The target is a bacterial protein of the polyketide cyclase / dehydrase and lipid transport family.

Target sequence: MHLEKRFLVRAHRDLAVEVIDRDETLTSLFPDTETAVVSREGDRCTTHSKFQAMGRPAEATFHFTFLMDGNVRFEKVCDGKVWRELRGELSFEEAGEETEVEIRLDGRTKALVPEFTIKGPMQDQLRDMAAALKRCVEEAARG

Starting minibinder: DEEEEAERLYRAFLSLARLAERLSKLNGEDDEDLRFLKDYYFYEARRIRRGEKKKKKVRILKQ

This is the structural model for those sequences.
């Protein structure tokens, strides 16, 4: 499975790249979850989330790597119900005085999870992540 | 066409739900992963059958 979303943020690239590295931005990418940064080491950061799924408690862990070019790679610890492998990348490109951000996701699902069963929810979550990141960057630009 | 696609999706989700339910029972119903898939697939099947557009947040990215 491969999904992409591109969007503009009203801020210079250097600011957008700085903002994604903030703990509050990383935790905001996953709305309606209890997410925290649980470790940082060099250019790497790990988040842990607690949330409800179909009325049951659930947890997830993501690793983020902040690259020298300003892009961000991330991957899920795949110990759960859906993913055998899930990786992504945030890329930041100048667009005049603004920044074009792209979120790319690549994943392989477990055998009982055909891609058609999750594509819609994944597109919705990608949209929500994009909205959260845009809000964080544009709020920082104003302040 | 749209009705036929919805019917195909309904039957596919229902079949997957029943498979997950069967596997969950074989595992003594302690397999949280299979219970989640069962509940999610039954929910999607019913939503499609009813023609409902509003979706629960199932946090698939984090599953």
């Amino acid at each position: 499975m491969h999904l992409e979303k591109r969007f503009l943020v009203r801020a210079h690239r250097d600011l957008a790249v700085e903002v994604i590295d903030r703990d509050e931005t990383l935790t905001s990418l996953f709305p309606d979850t209890e997410t925290a940064v649980v470790s940082r080491e060099g250019d790497r950061c790990t988040t842990h989330s607690k949330f409800q799924a179909m009325g049951r408690p659930a947890e997830a862990t993501f690793h983020f790597t902040f690259l020298m070019d300003g892009n961000v790679r991330f991957e899920k610890v795949c110990d759960g119900k859906v993913w055998r492998e899930l990786r992504g990348e945030l890329s930041f490109e100048e667009a005049g005085e603004e920044t074009e951000v792209e979120i790319r996701l690549d994943g392989r699902t477990k055998a009982l999870v055909p891609e058609f069963t999750i594509k819609g929810p994944m597109q919705d979550q990608l949209r929500d992540m994009a909205a959260a990141l845009k809000r964080c960057v544009e709020e920082a630009a104003r302040g | 066409d749209e009705e036929e696609e919805a019917e195909r999706l309904y039957r596919a989700f229902l079949s997957l739900a029943r498979l997950a339910e069967r596997l969950s029972k074989l595992n003594g119903e302690d397999d949280e992963d299979l219970r989640f898939l069962k509940d999610y697939y039954f929910y999607e099947a019913r939503r499609i059958r009813r023609g409902e557009k509003k979706k629960k947040k199932v946090r698939i990215l984090k599953q």

All the structures and binding changes that follow are a computational model's predictions, not laboratory observations.

## Round 1: Y40->H

We begin with Y40->H in the binder's second helix, where the tyrosine hydrogen bonds to the backbone of target T117. The mutation is computed to be strongly unfavorable, so we keep the starting design. The model can no longer place the binder reliably. Histidine may be too short to reach the same backbone partner.

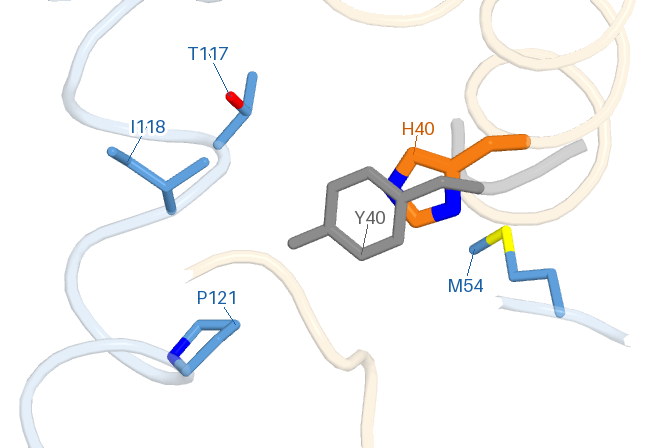
Y40->H near target T117 and I118, with the old side chain in gray, the new one in orange and target residues in blue. The close-ups each come from a single predicted structure, whose polar contacts are dashed; some don't hold up in repeat predictions, and the text doesn't count them.

## Round 2: R59->L

In the binder's tail, R59 forms a salt bridge with target D32, hydrogen bonds to the P31 backbone and rests against F51. R59->L is expected to enhance affinity, and it becomes the best design so far. Leucine retains target F51 and adds Q125, while binder K57 gains a salt bridge to target D128. This site may prefer a smaller, uncharged residue, even at the price of arginine's polar bonds.

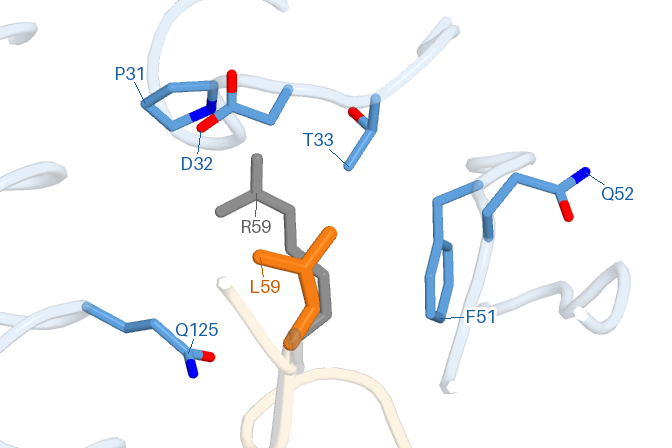
R59->L among target P31, D32, F51 and Q125.

## Round 3: L61->N and Q63->W

Now two tail residues change together. Binder L61 nestles among target F30, F62, L105 and M122, while binder Q63 pairs its backbone with those of target K81 and V82. The combination L61->N and Q63->W is expected to reduce affinity, and we set it aside.

Asparagine only grazes target Q125. Tryptophan still touches target V82, but trades the backbone pairing for a bond to K76. Losing either the hydrophobic packing or the pairing could explain the result.

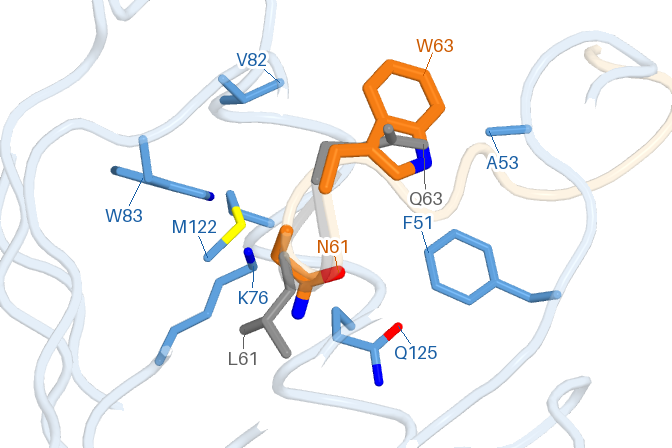
L61->N and Q63->W with target K76, V82, M122 and Q125.

## Round 4: L16->G

On the binder's first helix, L16 lies against target P114 and F116. Removing its side chain with L16->G is computed to be highly unfavorable, and leucine stays. No dependable bound structure emerges. Glycine probably both empties a hydrophobic contact and loosens the helix.

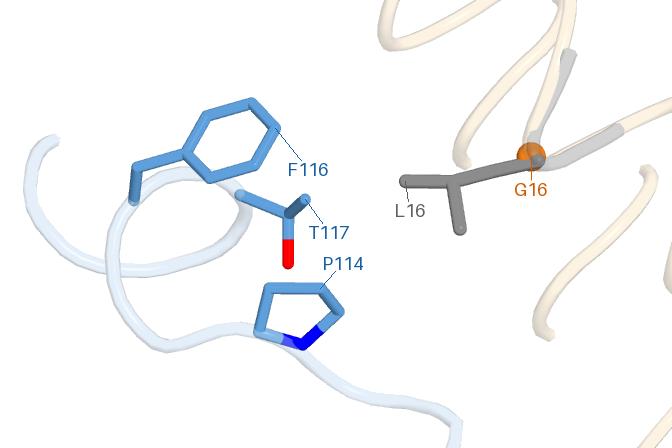
L16->G beside target P114, F116 and T117.

## Round 5: L19->P and L37->G

Next come L19->P and L37->G, one in each binder helix. L19 just brushes target L112, while L37 sits against target L112 and V113. Together they are expected to reduce affinity sharply, and neither is kept. The binder's placement becomes uncertain. Proline and glycine both tend to destabilize helices, and glycine also removes packing, so either could be responsible.

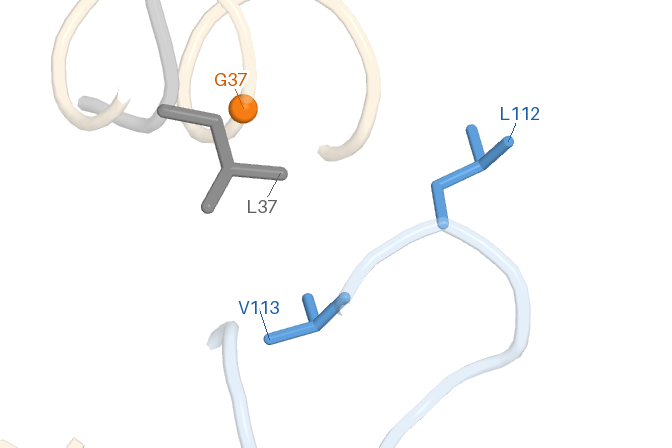
L37->G next to target L112 and V113.

## Round 6: L37->Y

With L37->Y, an aromatic ring replaces that same binder leucine facing target L112 and V113. This is computed to be very unfavorable, so we retain leucine. Tyrosine keeps both contacts and adds a hydrogen bond to the target's K81 backbone. Elsewhere, though, binder Y40 and I60 lose hydrogen bonds to target T117 and W83, respectively. The extra bulk seems to shift the binder, costing more than it gains locally.

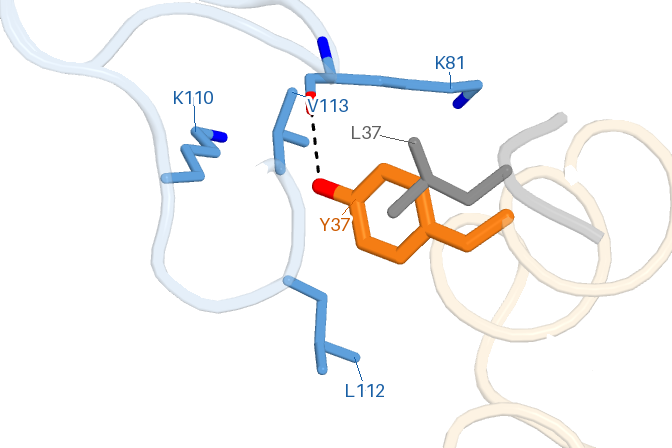
L37->Y with target K81, L112 and V113.

## Round 7: K62->Q

Back in the binder's tail, K62 touches target F30, T33, F51 and A60. K62->Q is computed to be favorable, and it joins L59 in the best design so far. Glutamine stays against target F51 and A60 and forms a hydrogen bond with Q125. A neutral amide with a bonding partner probably suits these largely nonpolar surroundings better than a charge does.

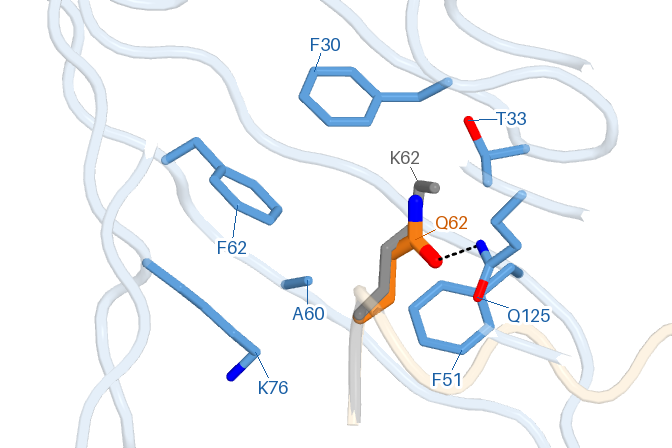
K62->Q among target F30, F51, A60 and Q125.

## Round 8: V58->Y

Binder V58, also in the tail, makes only glancing contact with target M54. V58->Y is expected to reduce affinity and is not carried forward. Tyrosine meets M54 more fully, but binder D39 loses its contact with that methionine, while binder D33 gains a salt bridge to target K81. These mixed changes offer no clear explanation.

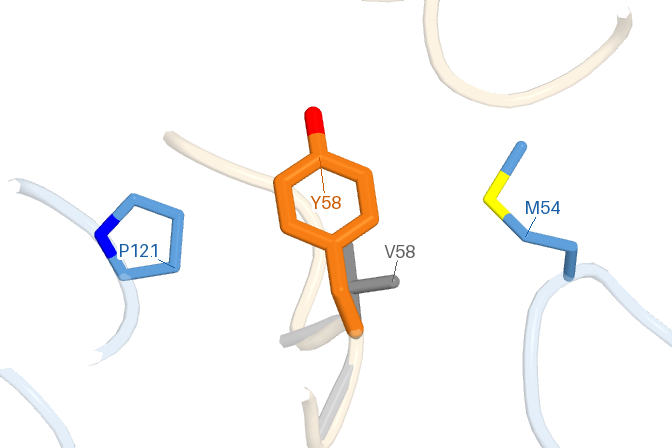
V58->Y near target M54 and P121.

## Round 9: R11->E and V58->Y

Here V58->Y, beside target M54, is paired with R11->E, a charge reversal at a first-helix position with no lasting target contact. The pair is computed to be unfavorable, and we drop it. Glutamate finds no steady partner either, and tyrosine touches target M54 and P121. Since the tyrosine also scores poorly alone, it is the likelier cause.

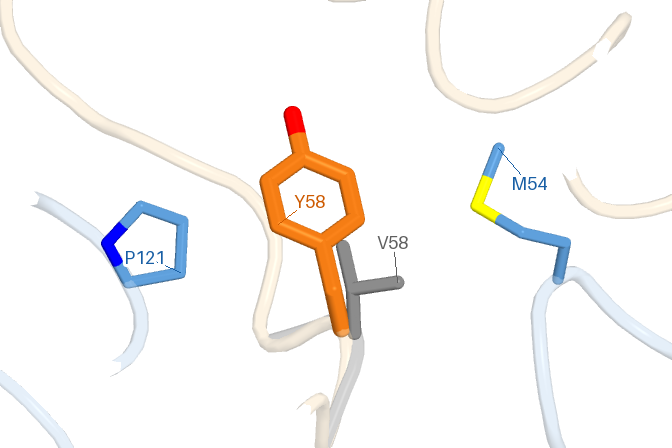
V58->Y in the double mutant, with target M54 and P121.

## Round 10: A20->M and K55->R

A20->M lengthens a first-helix residue with no stable target contact, and K55->R changes a tail residue that skims target G120 and D124. Together they are expected to enhance affinity, and both enter the best design so far.

Methionine reaches target L112. Arginine lies along target G120 and P121 and forms a salt bridge with D124. Both the hydrophobic contact and the charge pairing plausibly help, but we cannot divide the credit.

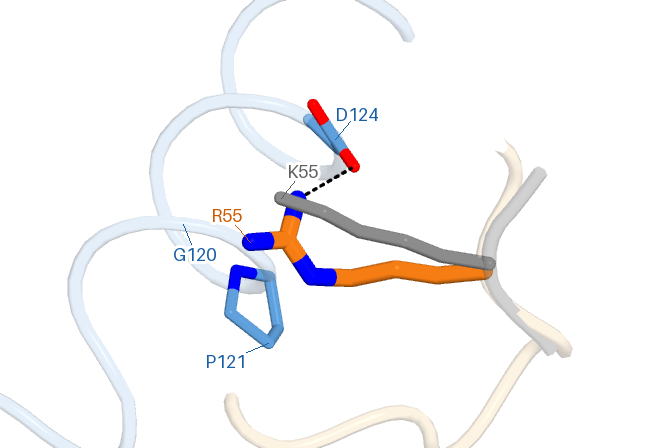
K55->R alongside target G120, P121 and D124.

## Round 11: E44->I and R55->Q

E44->I alters a second-helix residue that lightly touches target P121, while R55->Q replaces the arginine contacting target G120, P121 and D124. The result is computed to be strongly unfavorable, and both are discarded. Isoleucine meets target T117, but glutamine has no persistent partner, and binder L9, A12 and L16 all lose target F116. The missing salt bridge and the loosened first-helix contacts may both contribute.

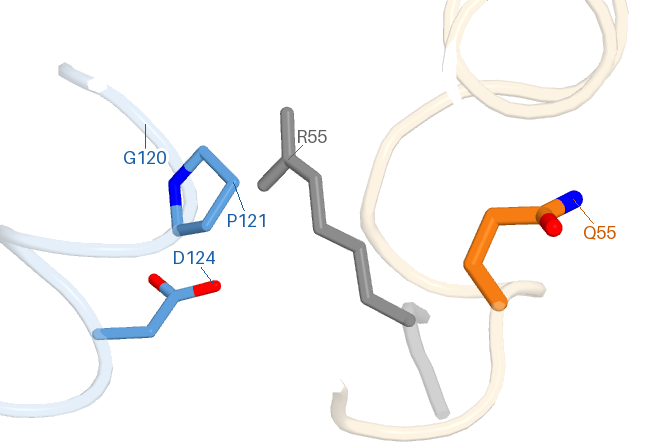
R55->Q with target G120, P121 and D124.

## Round 12: D33->E and K57->N

Binder D33, in the second helix, forms salt bridges with target K81 and K110, and binder K57, in the tail, does so with target D32 and D128. D33->E with K57->N is expected to leave affinity about the same, so the best design so far stands. Glutamate keeps the K110 bridge, and asparagine hydrogen bonds to D32. The lost bridges may be worth little, or new contacts may offset them.

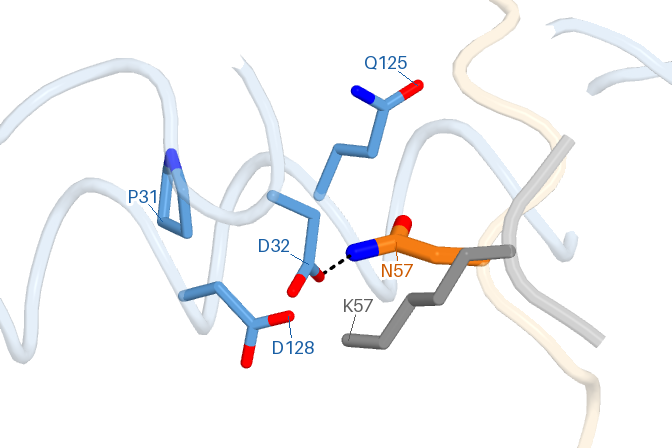
K57->N near target D32 and D128.

## Round 13: Q63->F

The binder's terminal Q63 touches target F51 and V82 and pairs with the backbone of K81 and V82. Q63->F is expected to reduce affinity greatly, and glutamine remains. The ring adds contacts with target A53 and A58, but the backbone bond to V82 disappears. Tryptophan also lacked that bond in round 3, suggesting that a bulky aromatic pulls the chain end out of alignment.

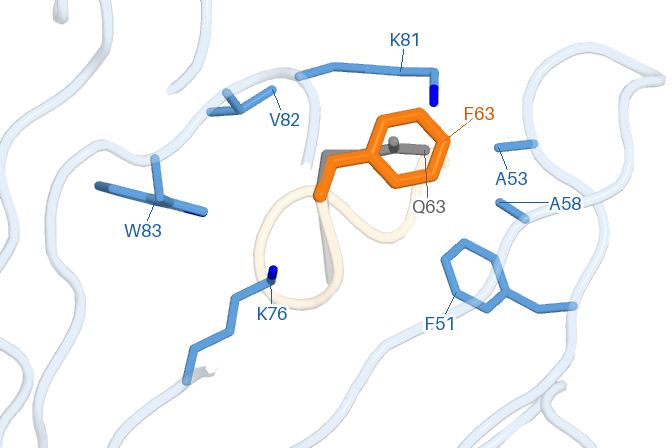
Q63->F among target F51, A53, K81 and V82.

## Round 14: R35->N and L61->M

R35->N removes a positive charge on the binder's second helix close to target R56. L61->M changes the tail leucine surrounded by target F30, F62, L86 and M122. The pair is computed to be roughly neutral and is not adopted. Asparagine scarcely contacts R56, and methionine settles against target M122, Q125 and M129. Both may be tolerated, or relief of repulsion may balance poorer packing.

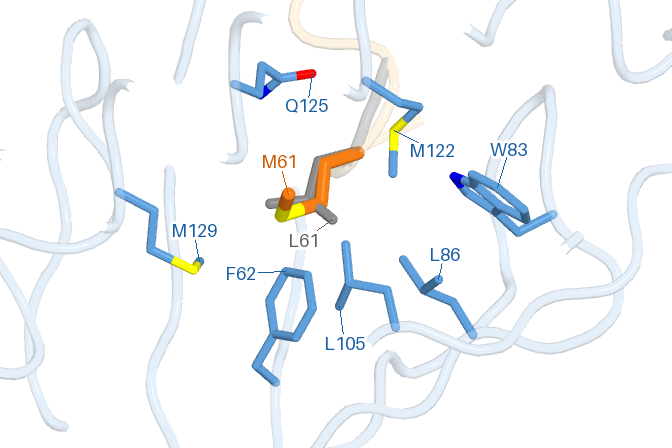
L61->M with target F62, L86, M122 and M129.

## Round 15: L59->N

L59->N puts a polar residue of similar size where the binder's leucine rests on target F51. Affinity is expected to change little, and we keep leucine. Asparagine preserves that contact and hydrogen bonds to the target's Q52 backbone. The gain in round 2 may therefore owe more to removing arginine's length or charge than to adding hydrophobicity.

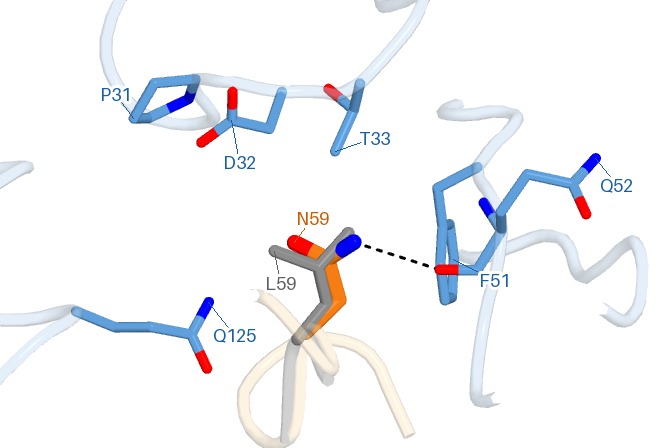
L59->N beside target F51 and Q52.

## Round 16: L37->W and Y41->I

In the binder's second helix, L37 touches target V113, while Y41 leans on target T117 and hydrogen bonds to the L112 backbone. L37->W with Y41->I is computed to be highly unfavorable, and neither is retained. Tryptophan reaches target V82, V113 and I118. Isoleucine keeps T117 but cannot supply the hydrogen bond. That loss could be responsible, as could excess bulk at position 37.

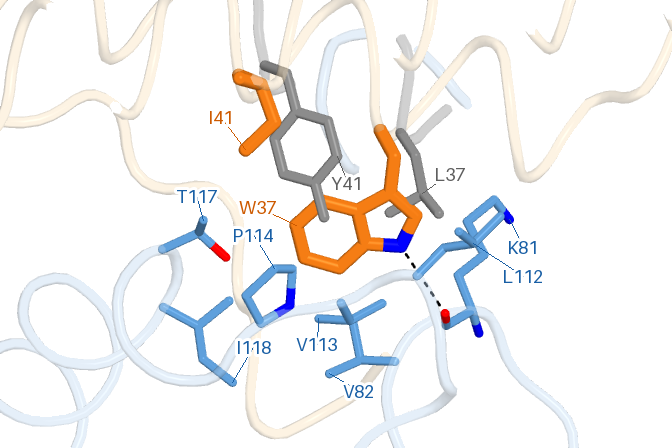
L37->W and Y41->I with target V82, L112, V113 and T117.

## What the predictions favor

The best design overall comes from round 10. It carries R59->L, K62->Q, A20->M and K55->R, and is expected to bind much better than the starting design.

Final sequence: DEEEEAERLYRAFLSLARLMERLSKLNGEDDEDLRFLKDYYFYEARRIRRGEKKRKKVLILQQ

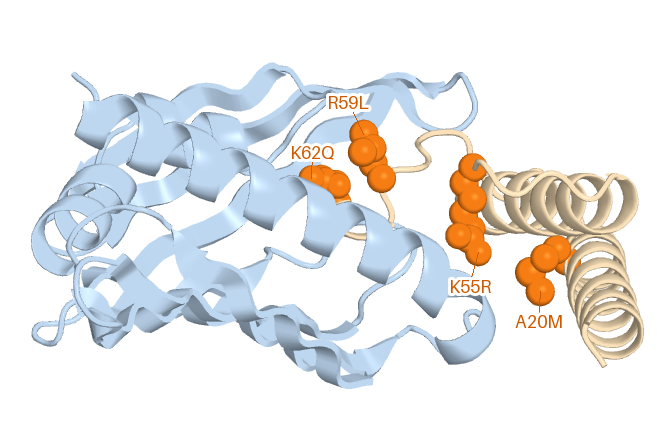
The final complex, with the target in pale blue, the binder in pale orange and the mutated side chains as orange spheres.

On the binder's helices, the predictions favor hydrophobic side chains against the target stretch from L112 to F116: leucine at 16 and 37, and possibly methionine at 20. They also favor tyrosines that reach the target backbone, at 40 and probably 41.

In the binder's tail, they favor hydrophobic residues at 60 and 61 around target M122, although 60 is never varied. Position 59 suits a medium-sized, uncharged side chain against target F51, and 62 a neutral amide that bonds to target Q125. Glutamine at 63 preserves the backbone pairing with target K81 and V82. Arginine at 55, facing target D124, also looks useful, though it changes only alongside other mutations.

The predictions argue against glycine or proline at the helix contacts, and against aromatic rings at binder positions 37, 58 and 63. In these models, added local contacts often fail to make up for disturbed hydrogen bonds to the target's backbone.